Client: The target is the E9imm peptide: MNKGSEELDEKKLLKLILEIQELQDFGEDFEHKLILFENSVPYPNAKELFFADYGAEYIVKRAINHKNIKLGELNKEELVTLVQKLMDTEGEEWEQAIWLDMVESSVIDPKIGDYIFWGDDELTAREIIDKALAYKPLKL

My starting nanobody is: EVQLVESGGGVVQPGGSLRLSCVASRIDLSGHKTAWYRQTPGNQRDWLATILGEYLKYYADSVKGRFTVSRDNAKNTVYLQMNSLRPEDTALYYCRDINGGYWGQGTLVTVSS

The predicted pose of the binder on its target:
Amino acid sequence: MNKGSEELDEKKLLKLILEIQELQDFGEDFEHKLILFENSVPYPNAKELFFADYGAEYIVKRAINHKNIKLGELNKEELVTLVQKLMDTEGEEWEQAIWLDMVESSVIDPKIGDYIFWGDDELTAREIIDKALAYKPLKL
Amino acid sequence: EVQLVESGGGVVQPGGSLRLSCVASRIDLSGHKTAWYRQTPGNQRDWLATILGEYLKYYADSVKGRFTVSRDNAKNTVYLQMNSLRPEDTALYYCRDINGGYWGQGTLVTVSS
């Protein structure tokens, strides 16, 4: 059973996105349905997922599984684990997007994604997290 | 036996555009991390962009907003669209299948006034 909320589960949300895409393709008004989608998922500003030219299943999976992580909520070992999963290309693409969002929300260093995807084979997941946590923003 | 072949390089004026292609054979790029790099003589390779699967894309600051990575899984091809080219973009450009550790031979881009 893949129900998230009582009213809209993954299957219903997928149907909704497909309906919105069809209306868009025919130049018809879809704004009311898009607002319904935005209000049904934890992803902030979920219309940006719709307009990013993604497939419907990917949109829904990202939107319903999004974790609104605050600084300090994940400990260092949890972050190292997530980075290792990303480096090893684990999971489905939507899962990778969720883990990346979680990591990026957990550190101040804006370059954390670059460290993961730079392809510098010398850095371990722990070294990447150590580097990101050592980042000191300039105080003005 | 596995091959990555880059193409689309050439000579272009500053402000111009080029589209590079990386075609794979004997390996399926679908679901793989594929990245673009460039290298000038005497320097290390610089990472430019990575695409994970179909949608997740990352860019180095030096090219963000000017370069776009994309893929066409039906053609087993990854692309690098380069816009607003500058003389400092002159380099040998490589694609890499990160999961398999394979490199292409490179395609030369020259940006010259």
């Amino acid at each position: 059973m893949n129900k998230g909320s009582e009213e809209l589960d993954e299957k219903k949300l997928l149907k909704l996105i497909l309906e919105i895409q069809e209306l868009q393709d025919f130049g018809e008004d879809f704004e009311h349905k898009l607002i319904l989608f935005e209000n049904s998922v934890p992803y902030p500003n979920a219309k940006e997922l719709f307009f990013a030219d993604y497939g419907a299943e990917y949109i829904v999976k990202r939107a319903i599984n999004h974790k609104n992580i605050k600084l300090g909520e994940l400990n260092k070992e949890e972050l190292v684990t997530l980075v290792q999963k990303l480096m090893d290309t684990e999971g489905e693409e939507w899962e990778q997007a969720i883990w990346l969002d979680m990591v990026e929300s957990s550190v101040i260093d804006p370059k954390i994604g670059d460290y993961i995807f730079w392809g510098d084979d010398e850095l371990t997941a722990r070294e990447i997290i150590d580097k990101a946590l050592a980042y000191k923003p300039l105080k003005l | 036996e596995v091959q990555l072949v880059e193409s689309g390089g050439g000579v272009v004026q500053p402000g111009g555009s080029l589209r590079l292609s990386c075609v794979a054979s004997r390996i399926d790029l679908s679901g793989h991390k594929t990245a673009w790099y460039r290298q000038t003589p005497g320097n290390q390779r610089d990472w430019l962009a990575t695409i994970l699967g179909e949608y997740l894309k990352y860019y180095a600051d030096s090219v963000k907003g000017r370069f776009t990575v994309s893929r066409d899984n039906a053609k087993n091809t990854v692309y690098l669209q380069m816009n607003s080219l500058r003389p400092e973009d002159t380099a040998l450009y490589y694609c890499r299948d990160i999961n398999g550790g394979y490199w292409g031979q490179g395609t030369l881009v020259t940006v010259s006034s």

How does it sit?

Consultant: All structures and binding effects here are computed, with no experimental test. Numbering runs sequentially along each chain, not by an antibody scheme.

The binder's framework W47 and CDR2 residues T50, L52 and Y58 gather around target F117. Binder residues 54 to 56 offer backbone hydrogen bonds to target E93, while binder Y55 lies against the target's Y54 and Y58.

Client: What does L52→D do in the binder?

Consultant: Computed binding drops sharply. The leucine rests against target Q96 and F117, whereas the mutant cannot be placed reliably. A charge is probably costly beside that aromatic ring. The starting design remains our reference, the best so far.

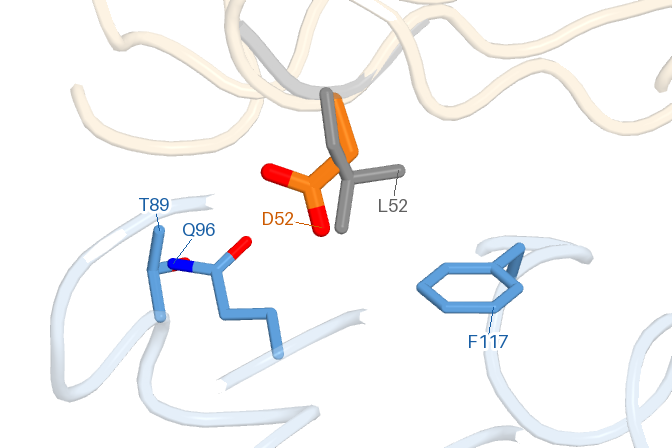
L52→D overlaid on the earlier pose, with the old side chain gray, the new orange, and target T89, Q96 and F117 blue. Here and below, any dashes link polar atoms that lie close in one sampled model; the text counts only contacts that most of the models share.

Client: And E54→A, in the same loop?

Consultant: The prediction is essentially unchanged. Alanine keeps the backbone hydrogen bond to target E93, suggesting that the glutamate side chain is dispensable.

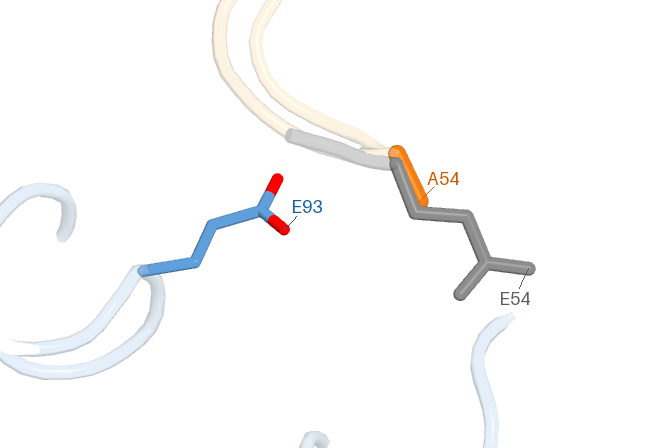
E54→A beside target E93.

Client: What about E54→H?

Consultant: It comes out ahead in the prediction and becomes the reference. Its backbone bond to target E93 persists. Binder K33 and L52 gain contact with target T89, while binder L56 loses its hold on E93. Removing a negative charge near E93 might help, but alanine does that too, so the gain lacks a clear explanation.

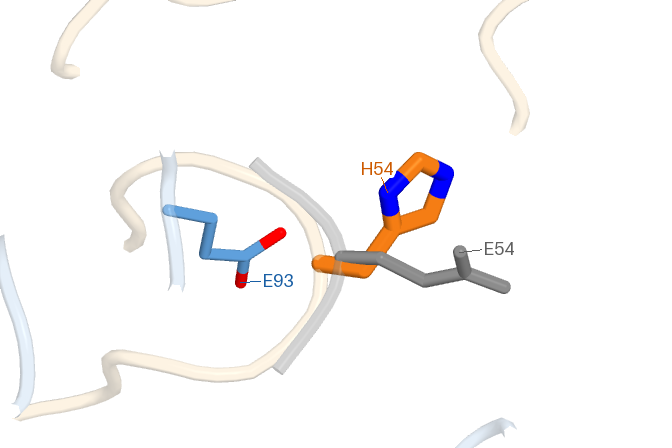
E54→H beside target E93.

Client: How does binder Y58→R fare?

Consultant: Computed binding goes up, and this change is also carried forward. The tyrosine's hydrogen bond to target E104 becomes a salt bridge, while contact with target G113 and F117 remains. The charge pairing plausibly outweighs losing contact with target L100 and binder K33's bond to target M87.

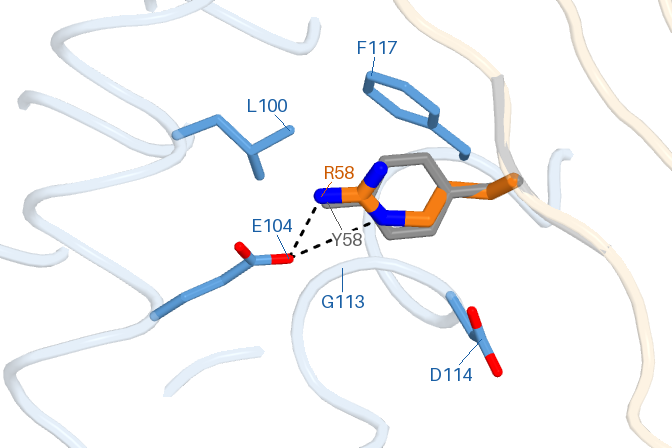
Y58→R with target L100, E104, G113 and F117.

Client: What happens with R58→V/R96→P?

Consultant: The pair is computed to be strongly unfavorable. Valine touches target F117 but cannot pair with E104, and proline in CDR3 gives up a hydrogen bond to target G119. Binder T50 also lets go of F117. Neither change can be blamed alone.

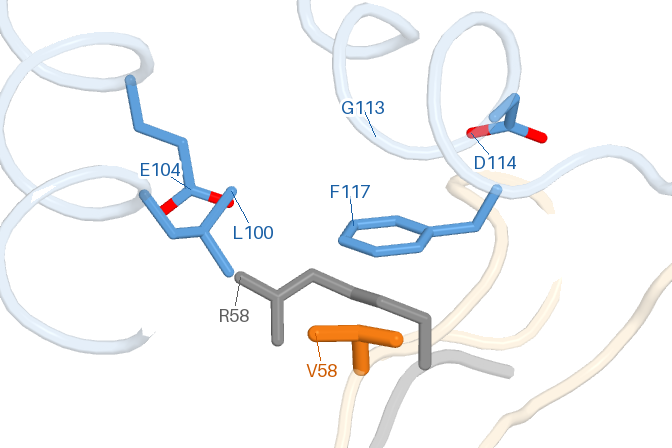
R58→V with target E104, G113 and F117.

Client: And L56→F, in CDR2?

Consultant: This mutant falls far behind in the prediction. Leucine nestles among target E93, Q96, A97 and F117, whereas phenylalanine meets only Q96 and L100. The larger ring seems to seat poorly in this version of the loop.

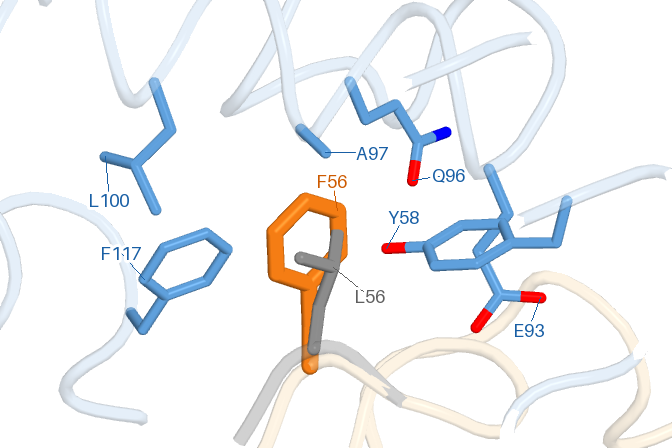
L56→F among target E93, Q96, A97, L100 and F117.

Client: What does H54→Y do?

Consultant: Computed binding stays about level, so histidine remains. The contact with target E93 again runs through the backbone, which either residue can supply.

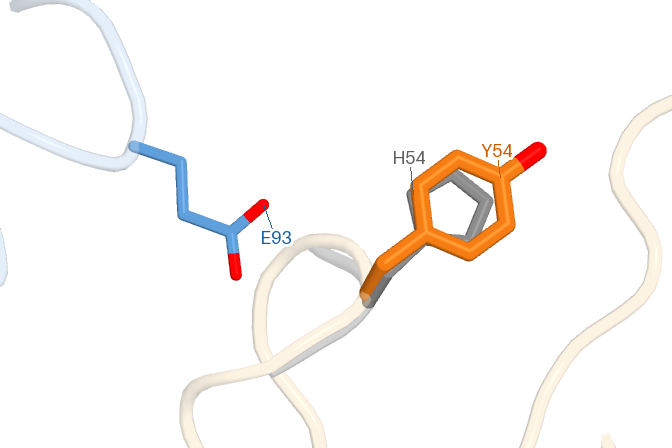
H54→Y beside target E93.

Client: How about D28→T/L56→F?

Consultant: Predicted binding goes down steeply. Binder position 28, in CDR1, has no lasting target contact either way. The phenylalanine trades target E93 for L100. Although binder R58 gains a salt bridge to target D114, binder Y37, W47 and D61 lose contacts with target W118, D114 and K111, respectively. L56→F could account for the drop, given its result alone.

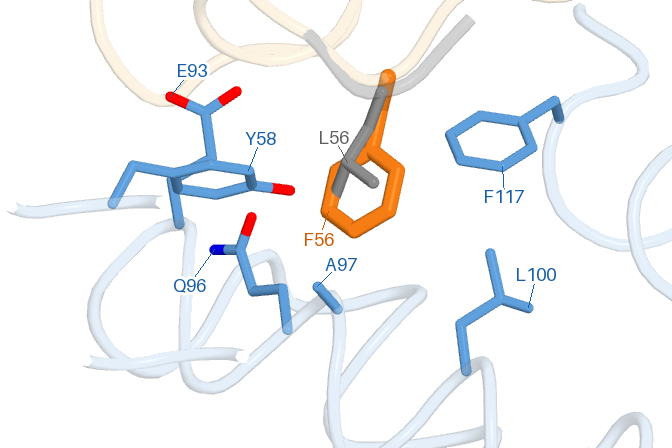
L56→F with target E93, Q96, A97, L100 and F117.

Client: And R58→S/I98→L?

Consultant: It comes out behind in the prediction. Serine replaces the salt bridge to target E104 with a hydrogen bond to D114, while either residue at CDR3 position 98 touches target G119. The lost charge pair is a plausible cause, though the changes are not separated.

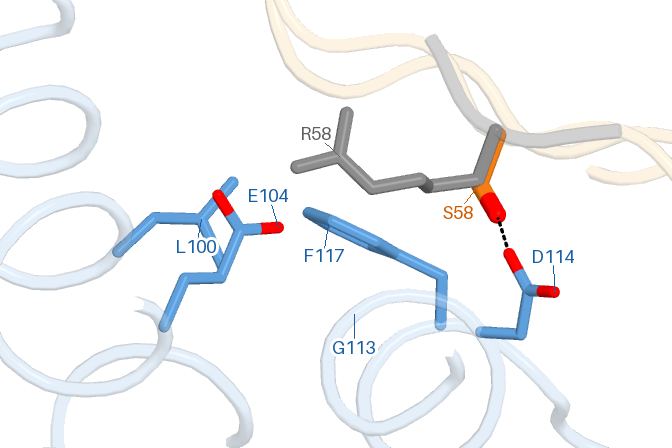
R58→S with target E104, D114 and F117.

Client: What comes of K33→G/Y55→A?

Consultant: Computed binding falls heavily, and no dependable binding arrangement emerges. In the reference, the CDR1 lysine touches target M87 and T89, and the tyrosine meets target Y54, Y58 and E93. Both side chains are stripped away together, so their shares are unknown.

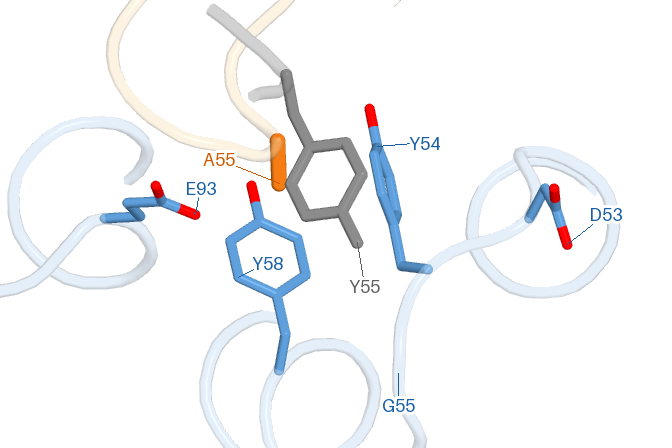
Y55→A with target Y54, G55, Y58 and E93.

Client: What about L56→A?

Consultant: It is computed to be very unfavorable, leaving the binder's placement uncertain. Alanine is probably too small to fill the space that leucine occupies between target Q96, A97 and F117.

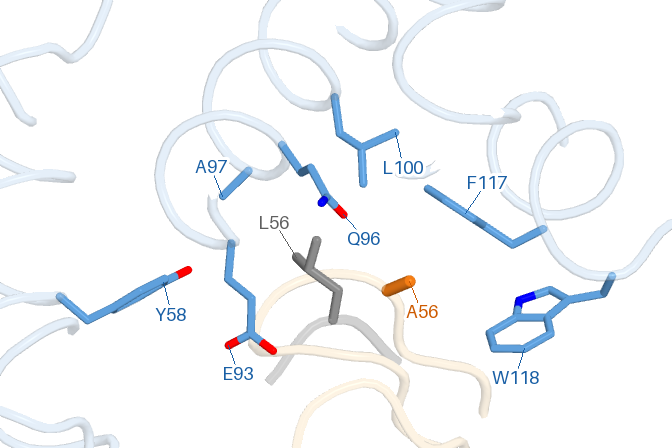
L56→A among target E93, Q96, A97 and F117.

Client: And Y55→G?

Consultant: This mutant ends up far behind in the prediction, without a trustworthy pose. Glycine removes both the ring that meets target Y54 and Y58 and the hydroxyl that bonds to the backbone of target G55. It may also loosen the loop.

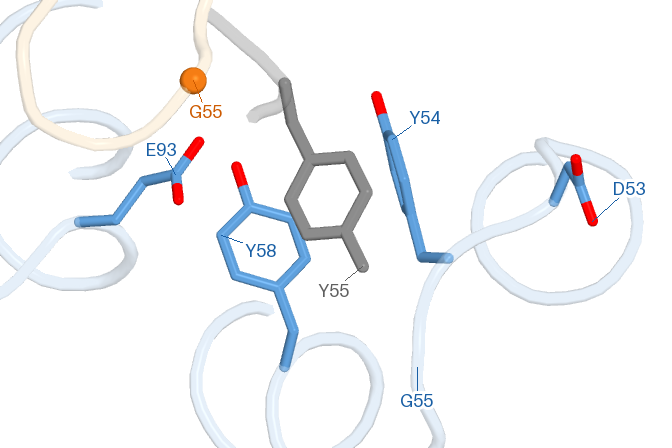
Y55→G overlaid on the earlier pose, with target Y54, G55, Y58 and E93.

Client: How does T50→H fare?

Consultant: Computed binding goes down markedly. The CDR2 threonine touches target F117 and bonds to its backbone, and histidine extends both interactions to W118. However, binder Y37, W47 and D61 lose contacts with target W118, D114 and K111. The extra bulk may displace the framework, so a local gain can cost more elsewhere.

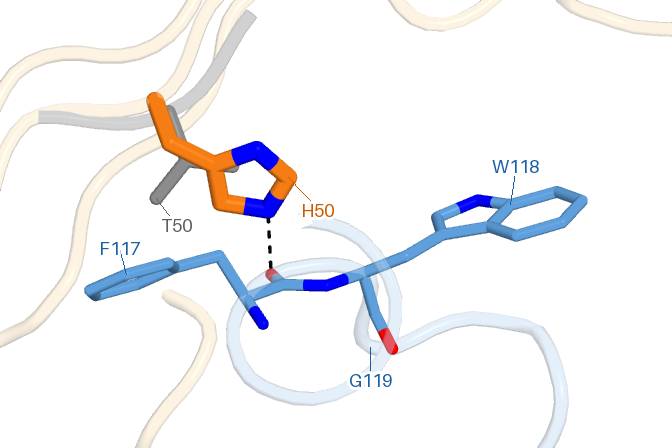
T50→H with target F117, W118 and G119.

Client: What happens with G53→F/Y55→Q?

Consultant: The prediction puts it far behind, with no reliable placement. The CDR2 glycine only grazes target E93. A ring there might crowd the loop, while glutamine gives up the aromatic face offered to target Y54 and Y58. Either could be responsible.

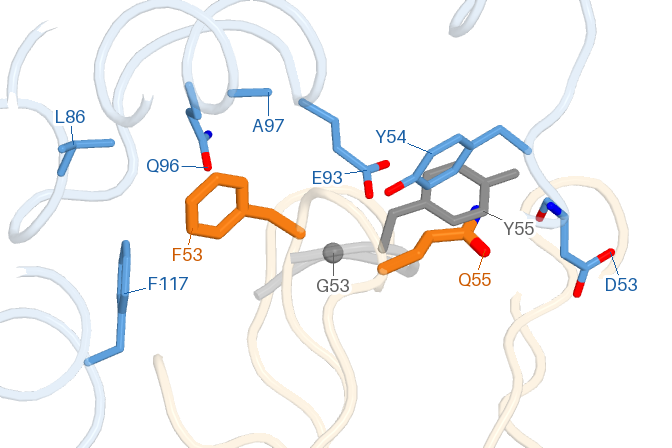
G53→F/Y55→Q with target Y54, E93, Q96 and F117.

Client: And R58→N?

Consultant: It is computed to be unfavorable. Asparagine keeps contact with target F117 and hydrogen-bonds to D114 and the backbone of G113. In this setting, those bonds apparently do not repay the lost salt bridge to target E104.

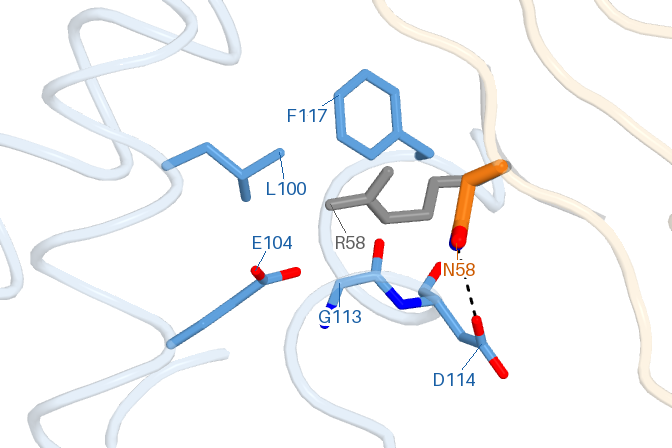
R58→N with target E104, G113, D114 and F117.

Client: What does Y55→M do?

Consultant: Predicted binding goes down. Methionine still lies against target Y54 and Y58, but the hydrogen bonds to target G55 and E93 disappear. Hydrophobic contact seems to replace only part of what tyrosine provides.

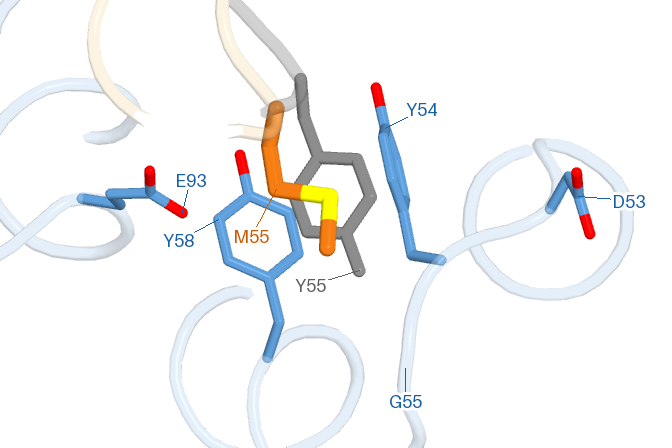
Y55→M with target Y54, G55, Y58 and E93.

Client: How about L56→F/R58→P?

Consultant: The pair comes out ahead in the prediction and becomes the reference. Phenylalanine keeps leucine's contacts, adds target L86 and L100, and makes a backbone hydrogen bond to E93. Proline touches target F117 but gives up the E104 salt bridge. Binder Y37 and R45 settle against target W118, while binder T50 releases F117.

Since L56→F alone is strongly unfavorable in the prediction, proline may reshape the loop or free space for the ring. Its effect without phenylalanine is unknown.

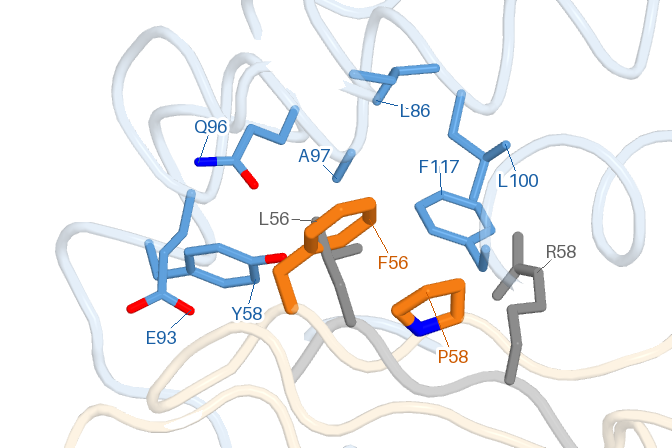
L56→F/R58→P with target L86, E93, L100, E104 and F117.

Client: Which design is best overall?

Consultant: That one, which combines E54→H/L56→F/Y58→P and comes out far ahead of the start in the prediction, with a confidently modelled interface: EVQLVESGGGVVQPGGSLRLSCVASRIDLSGHKTAWYRQTPGNQRDWLATILGHYFKPYADSVKGRFTVSRDNAKNTVYLQMNSLRPEDTALYYCRDINGGYWGQGTLVTVSS

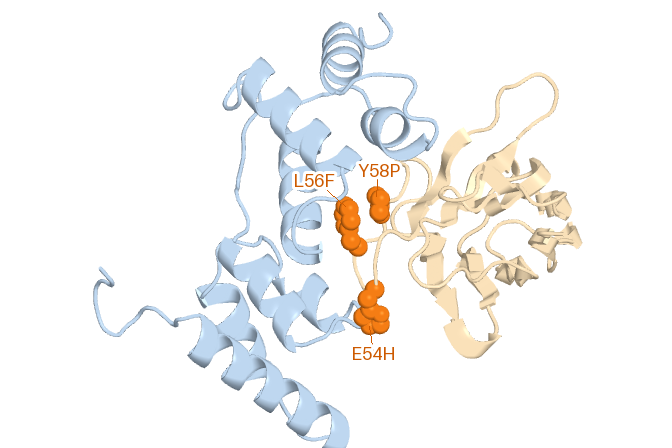
The final complex, with the target pale blue, the binder pale orange and side chains differing from the start as orange spheres.

Client: So what does this target want from a binder?

Consultant: The predictions favor hydrophobic cover for target F117, from binder W47, L52 and position 56, with the framework held against target W118. They also favor CDR2 backbone bonds to target E93, and tyrosine at binder position 55 for both its ring and its hydroxyl. Position 54 is tolerant, with histidine and tyrosine about equal.

Binder positions 56 and 58 are best chosen together: leucine with an arginine that reaches target E104 or, better, phenylalanine with proline. The predictions argue against aspartate at 52, histidine at 50, small residues at 55 or 56, and phenylalanine at 56 while arginine remains at 58.